# Editing a minibinder against a hemerythrin domain-containing protein

The target is a hemerythrin domain-containing protein from a Vulcanimicrobiota bacterium.

Target sequence: MDILSVLKEEHRTVAGMLDEVQQCEPEDARIDELASTIESELTAHAALEERLFYPELRDRADEVDERVDVFEAYTEHELVKHLLALLKSGRKRDELFKAELLVLGESVKHHVREEESTIFSMARELLDEDELDELGEKWQRAKQRLVSRASSNGRRSGTRNRTVTTRGSRSKAGSRKKTARKR

Starting minibinder: MRRERIFRRIYRIAYYFYILYEAFKKHIDNHGDGGGDDDDLKLAYKLLMPFLKITFRMMKKLIAEK

Computed backbone of the complex, before any changes:
Amino acid sequence: MDILSVLKEEHRTVAGMLDEVQQCEPEDARIDELASTIESELTAHAALEERLFYPELRDRADEVDERVDVFEAYTEHELVKHLLALLKSGRKRDELFKAELLVLGESVKHHVREEESTIFSMARELLDEDELDELGEKWQRAKQRLVSRASSNGRRSGTRNRTVTTRGSRSKAGSRKKTARKR
Amino acid sequence: MRRERIFRRIYRIAYYFYILYEAFKKHIDNHGDGGGDDDDLKLAYKLLMPFLKITFRMMKKLIAEK
């Protein structure tokens, strides 16, 4: 599946979640999980676009307008990231929270419309079919890696299993030695 | 045409800020002065900073394009 088809699917999924959360009443218990999922998905999506997709367009772009279009896409990501941070602040779900959700949803929908028109047209001009397919494969591998890490962290709940801290490890004997050495 | 797109984007971001500002006023009115004015100022600053930062970046781009 080429990168453009992959991006369309991710855009559709996120737009559906944004529509759902905007219809929730402020006291709806589902909001926390929906907002967390939206934040995780948008953060990963934006990061992968900035790492894998936009550089390919920017580096091939000969026209000033093309480079500007890529710059604008990065700038729209900054707005979305900031709105997500506001929503994560844990404040009361009053009129301000609802306005933040409204603006987030409108910002993402606008970004998606511009990307699927202007950016996708640029991608088809600058990349051939094999290059688009290769990017799609790179994207899906990178996305799977991110999802695996996020699932592992969430499922191992807090810091208990931070694979990271298997207490039975013998290499942690060096840890005890390190502590003694620090002294 | 590119200038028009950048201008429309600045207008849209200003409109988003206006929506958030009106909701912020309602937030302050509903919570009165009991919360502490420093926390309200910090929240107002958080709402303002991304708008100013992005608007300034777009203005720099308009100037550079000319």

All structures and binding effects described here are computed, not measured.

## Step 1: Ala23→Gly, Asp40→Glu, Leu62→Ile

Ala23, on the binder's first helix, rests against the target's Leu96, while Asp40 and Leu62, on its second, have no steady partner. For binding, these edits are predicted to be harmful relative to the baseline, the best design so far. No reliable pose emerges, and no single edit can be blamed.

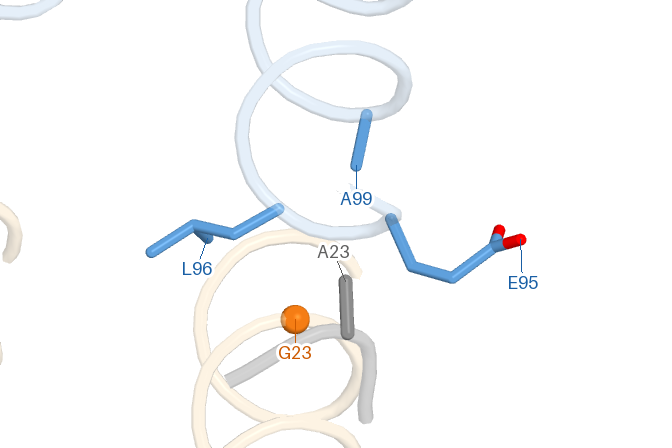
Ala23→Gly near Glu95, Leu96 and Ala99, with the old side chain gray, the new one orange and target residues blue. The close-ups each come from a single predicted structure, whose polar contacts are dashed; the text follows the consensus of the predictions, so the two can differ.

## Step 2: Arg12→Leu

The binder's Arg12 forms a salt bridge with the target's Glu76, and both hydrogen-bonds to and lies against its His110. The leucine variant's modelled binding is weaker than the baseline's. Its placement is uncertain, plausibly because a hydrocarbon side chain supplies neither charge nor hydrogen bonds.

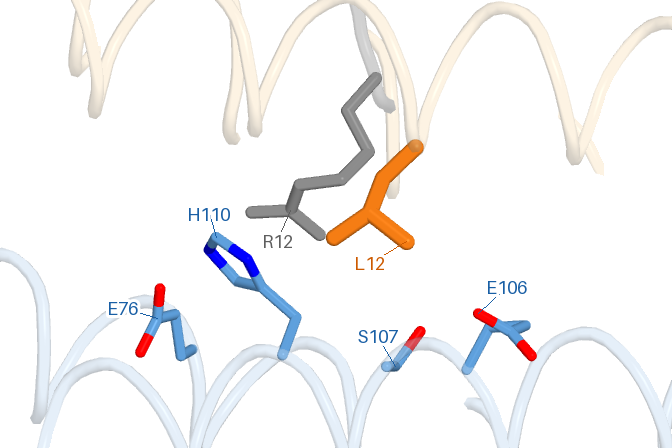
Arg12→Leu with target Glu76, Glu106, Ser107 and His110.

## Step 3: Arg12→Val

Valine now replaces the same link to the target's Glu76 and His110. This variant is expected to bind less strongly. It too lacks a dependable pose, suggesting that the site needs a long, polar side chain.

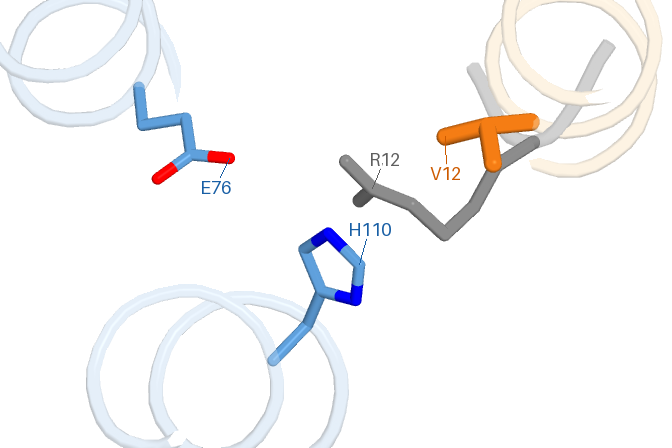
Arg12→Val with target Glu76 and His110.

## Step 4: Leu20→Val, Ile54→Val, Arg57→Gly

Leu20 sits against the target's Ala99, Glu100 and Val103, and Ile54 against its Thr75 and Leu79; Arg57 touches its Phe71 and pairs with its Glu78. The computed effect on binding is unfavorable. No convincing complex forms, perhaps because all the replacements are smaller and glycine also removes a charge.

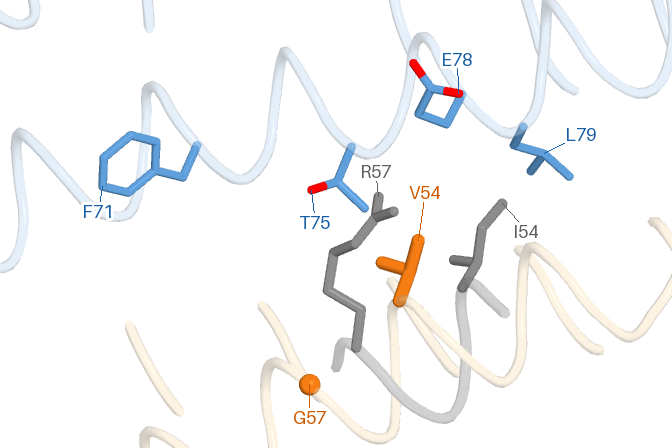
Ile54→Val and Arg57→Gly with target Phe71, Thr75, Glu78 and Leu79.

## Step 5: Tyr16→Arg, Ala23→Pro, Arg57→His, Met58→Ile

Tyr16 covers the target's Leu79, Val103, Glu106 and Ser107. Ala23 meets target Leu96, Arg57 meets Phe71 and Glu78, and Met58 grazes Phe71 and Thr75. The combination is predicted to lower affinity. The pose is unresolved; a proline within a helix and a charge on a partly nonpolar patch are both possible causes.

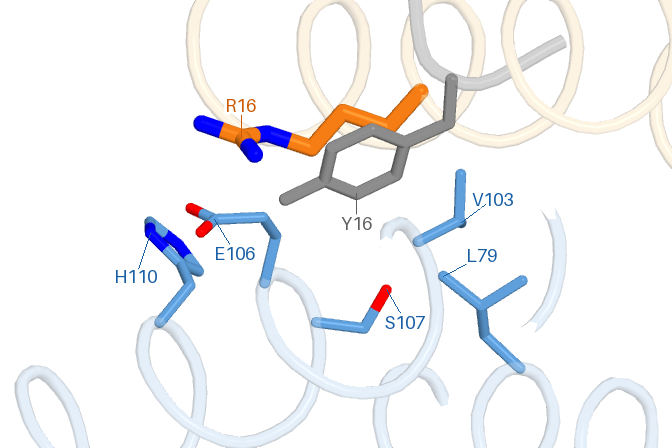
Tyr16→Arg with target Leu79, Val103, Glu106, Ser107 and His110.

## Step 6: Arg9→Lys, Ile19→Leu, Leu20→Ile

Arg9 hydrogen-bonds to the backbone of the target's Glu72 and lies along that residue, Thr75 and Glu76. Ile19 and Leu20 share target Val103, with Leu20 also reaching Ala99 and Glu100. Through these edits, modelled affinity falls. Conservative as they are, they leave no trustworthy pose to explain why.

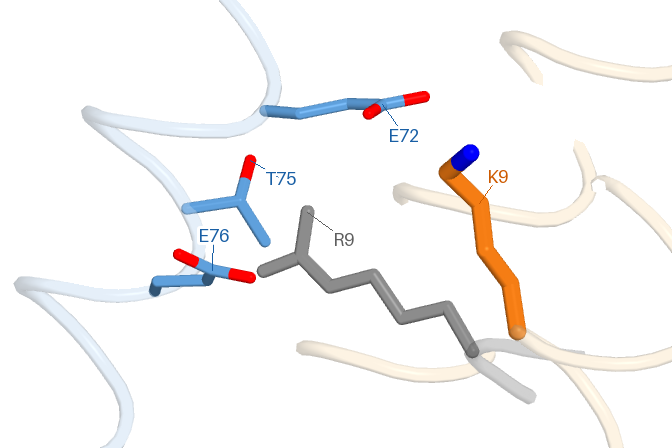
Arg9→Lys with target Glu72, Thr75 and Glu76.

## Step 7: Tyr16→Thr, Leu20→Met, Lys61→Leu

Tyr16 and Leu20 flank the target's Val103, and Lys61 leans on its Phe71. The edits are predicted to harm binding, so the starting design remains the baseline. Docking is again uncertain; threonine may be too small to cover the tyrosine's patch, though it is not tested alone.

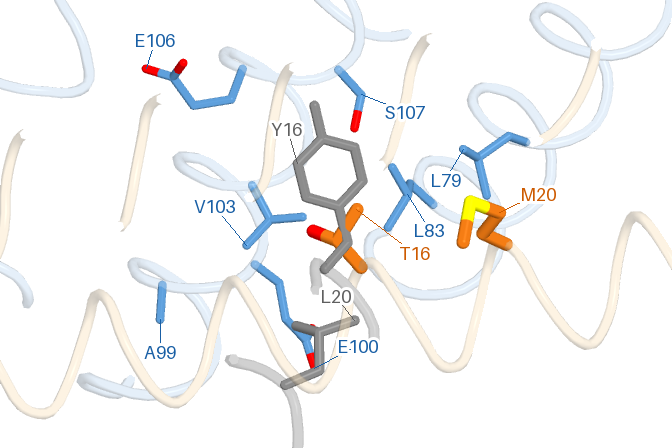
Tyr16→Thr and Leu20→Met with target Leu79, Leu83, Ala99, Glu100, Val103, Glu106 and Ser107.

## Step 8: Arg2→Tyr, Arg9→Lys, Ala23→Gly

Arg2 touches the target's Val68 and forms a salt bridge with its Asp65. Arg9 holds the backbone of target Glu72, and Ala23 contacts Leu96. This variant's computed binding is far stronger, and it becomes the baseline.

Tyr2 lies on the target's Val64 and Val68, a nonpolar surface that should suit a ring. Lys9 stays against Glu72 and gains a salt bridge to Glu76. Gly23 only brushes Glu95, Leu96 and Ala99, while the binder's Ile19 now reaches Ala99. The lysine and glycine each appeared in a losing combination earlier, which makes tyrosine a tempting explanation, but no variant isolates it.

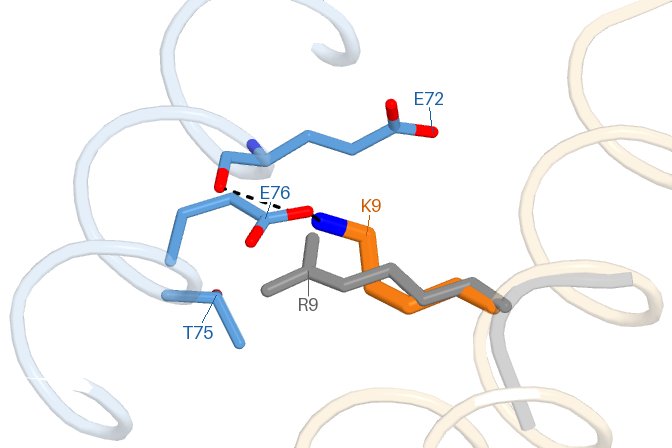
Arg9→Lys with target Glu72, Thr75 and Glu76.

## Step 9: Arg12→Leu, Tyr16→Gln, Met58→Gln, Glu65→Leu

Arg12 and Tyr16 retain their original partners, Met58 rests on the target's Phe71 and Thr75, and Glu65 pairs with its Arg67. The variant is expected to bind much less strongly. It has no reliable pose, consistent with removing salt bridges and placing polar amides on partly nonpolar surfaces.

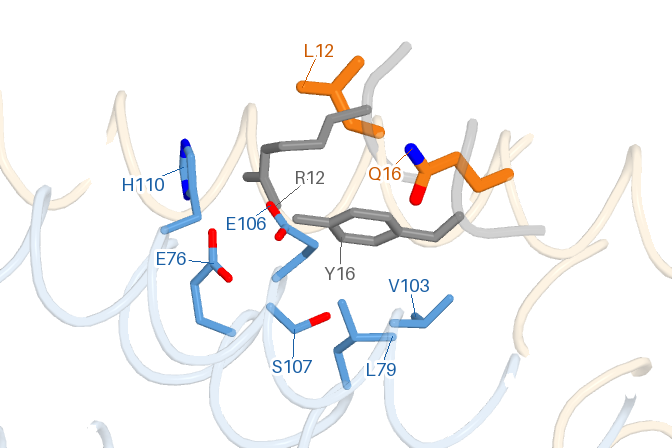
Tyr16→Gln and Arg12→Leu with target Glu76, Leu79, Val103, Glu106, Ser107 and His110.

## Step 10: Ile13→Leu

Ile13, on the binder's first helix, makes no lasting target contact. The predicted effect on binding is favorable, and the edit is kept. Leu13 lightly touches the target's Leu79, while the binder's Arg12 loses its salt bridge to Glu76. These contacts hardly explain the gain; leucine's greater preference for helices may contribute.

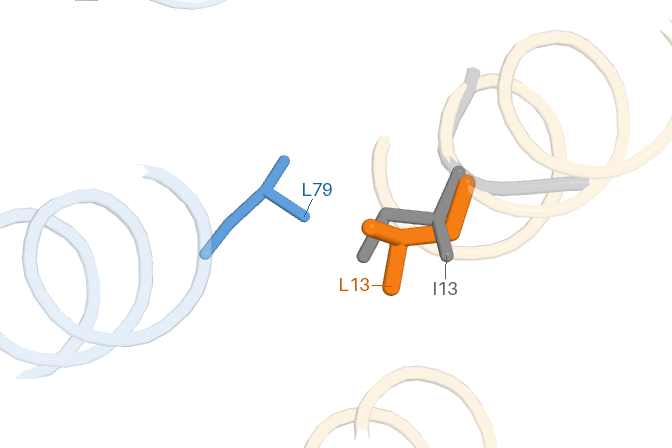
Ile13→Leu with target Leu79.

## Step 11: Ile6→Ala, Pro50→Ile, Ile54→Val, Glu65→Asp

Ile6 contacts the target's Val68, Pro50 its His82, and Ile54 its Glu78 and Leu79; Glu65 touches its Val64 and pairs with its Arg67. The set is modelled as sharply lowering affinity. No credible pose remains, possibly because shortened side chains fall short of their partners or replacing proline reshapes the helix.

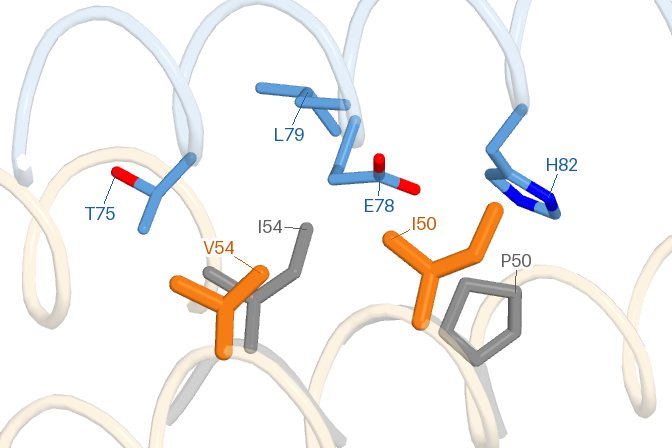
Ile54→Val and Pro50→Ile with target Thr75, Glu78, Leu79 and His82.

## Step 12: Glu65→Gln

Glu65, near the binder's C-terminus, engages the target's Val64 and Arg67. With this edit, predicted affinity falls. Gln65 merely skims Val64 and Val68, and the salt bridge disappears, although the binder's Leu13 settles against Leu79 and its Arg57 against Phe71. Since glutamine is similar in size, the missing charge is the likely cause.

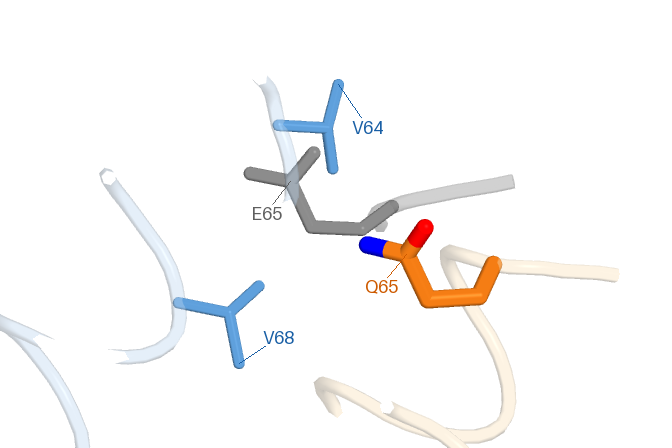
Glu65→Gln with target Val64 and Val68.

## Step 13: Lys9→Arg, Lys46→Arg, Arg57→Tyr

Lys9 pairs with the target's Glu76, Lys46 makes a backbone hydrogen bond to its His82, and Arg57 grazes its Phe71, Thr75 and Glu78. For binding, the edits are computed to be very harmful.

Arg9 trades the salt bridge for a hydrogen bond to Thr75. Arg46 keeps the His82 bond, adds one to the backbone of target Ala85 and touches Leu86. Tyr57 only brushes Thr75, and the binder's Glu65 leaves Val64. Weaker pairing with the target's acidic residues may outweigh the additions.

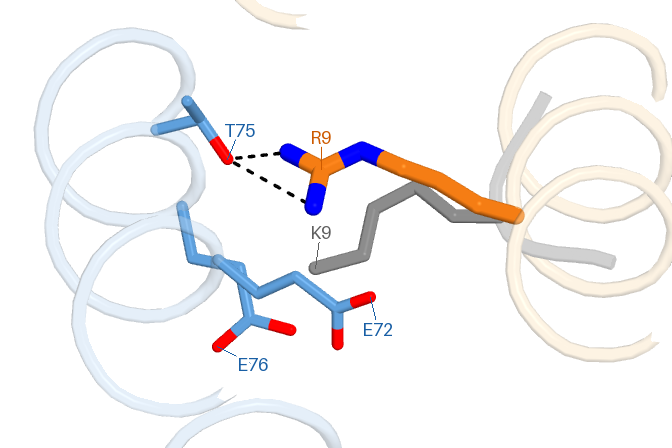
Lys9→Arg with target Glu72, Thr75 and Glu76.

## Step 14: Leu13→Arg, Tyr16→Leu, Phe51→Tyr

All three original residues meet the target's Leu79, Leu13 only lightly, and Tyr16 extends to its Val103, Glu106 and Ser107. This variant's modelled binding is far weaker than the baseline's.

Arg13 contacts Leu79 and pairs with Glu76, which the binder's Lys9 releases. Leu16 retains only Val103 and Glu106, while Tyr51 stays on Leu79. Elsewhere, the binder's His31 and Leu47 gain hydrogen bonds to target Lys92 and His82, but Tyr2 loses Val64 and Leu20 loses Ala99. Polar groups crowding Leu79 and reduced coverage at position 16 may both be costly.

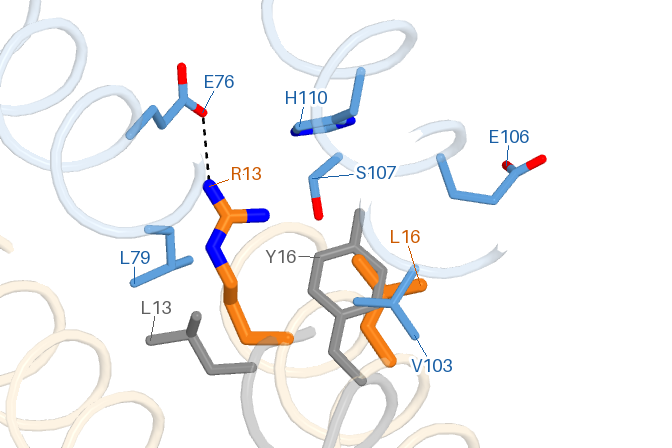
Tyr16→Leu and Leu13→Arg with target Glu76, Leu79, Val103, Glu106, Ser107 and His110.

## Step 15: Pro50→Leu

Pro50, within the binder's second helix, sits against the target's His82. The leucine variant is expected to bind much less strongly. As in the variant containing isoleucine here, no dependable pose is found, suggesting that proline's compact ring or its effect on helix shape matters.

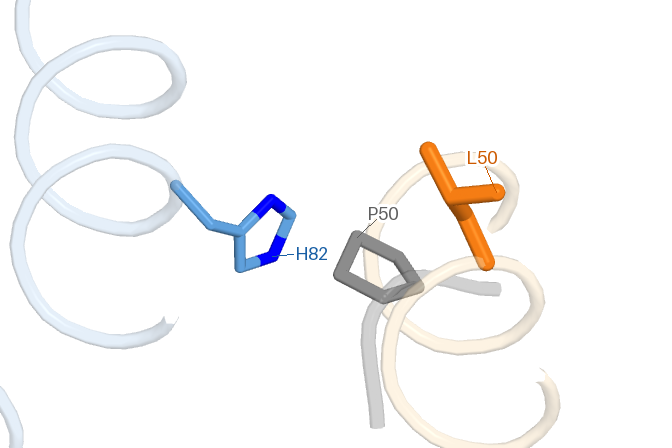
Pro50→Leu with target His82.

## Step 16: Asp40→Glu, Lys46→Asp, Leu47→Val, Ile54→Met

Asp40 has no steady partner, and Lys46 makes its backbone bond to the target's His82. Leu47 rests on target Leu86 and Leu96, and Ile54 on Glu78 and Leu79. The predicted effect on binding is favorable, and all four edits are kept.

Glu40 remains unengaged, Val47 keeps the same partners, and Asp46 preserves the backbone bond despite the reversed charge. Met54 additionally reaches Thr75. The binder's Tyr2 gains Asp65, Arg12 regains its Glu76 salt bridge and Leu13 settles on Leu79, while Tyr16 leaves Leu79 and Phe24 leaves Leu96. Flexible methionine may fit this surface better, but its contribution is not isolated.

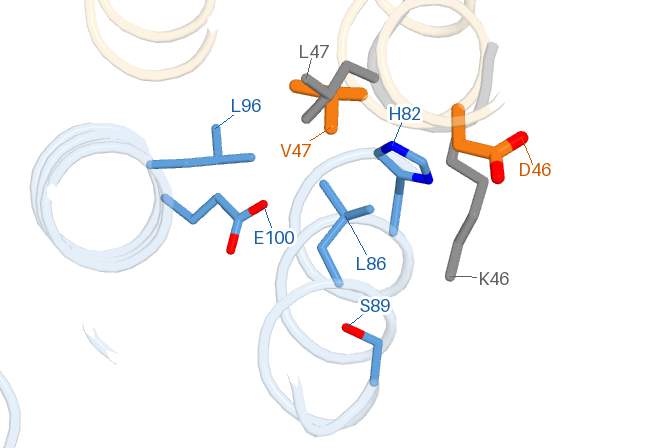
Leu47→Val and Lys46→Asp with target His82, Leu86, Ser89, Leu96 and Glu100.

## The resulting design

The best design combines steps 8, 10 and 16. It is predicted to bind far better than the start, with a confidently modelled interface.

Final sequence: MYRERIFRKIYRLAYYFYILYEGFKKHIDNHGDGGGDDDELKLAYDVLMPFLKMTFRMMKKLIAEK

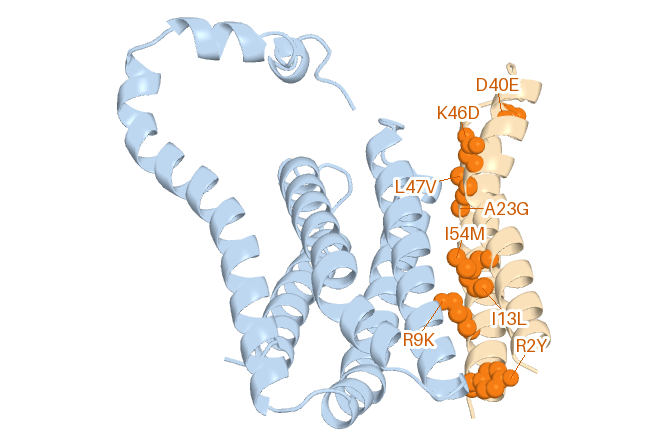
The final complex, with the target pale blue, the binder pale orange and side chains that differ from the start as orange spheres.

## What the target wants

The predictions favor nonpolar coverage bordered by complementary charges. The binder's Leu13, Phe51 and Met54 surround the target's Leu79, while Tyr16, Ile19 and Leu20 cover its Val103. Tyr2 and Ile6 lie on target Val68, Leu43 and Val47 on Leu96, and Met58 and Lys61 on Phe71. Basic side chains at binder positions 5, 9, 12 and 57 meet acidic target residues, including Glu72, Glu76 and Glu78, and the binder's Glu65 pairs with target Arg67.

Single edits give the clearest guidance: prefer leucine to isoleucine at 13, and avoid aliphatic replacements for Arg12, leucine in place of Pro50, or neutralizing Glu65. The predictions also disfavor replacing Tyr16, Leu20 or Arg57, although that evidence comes only from combined edits.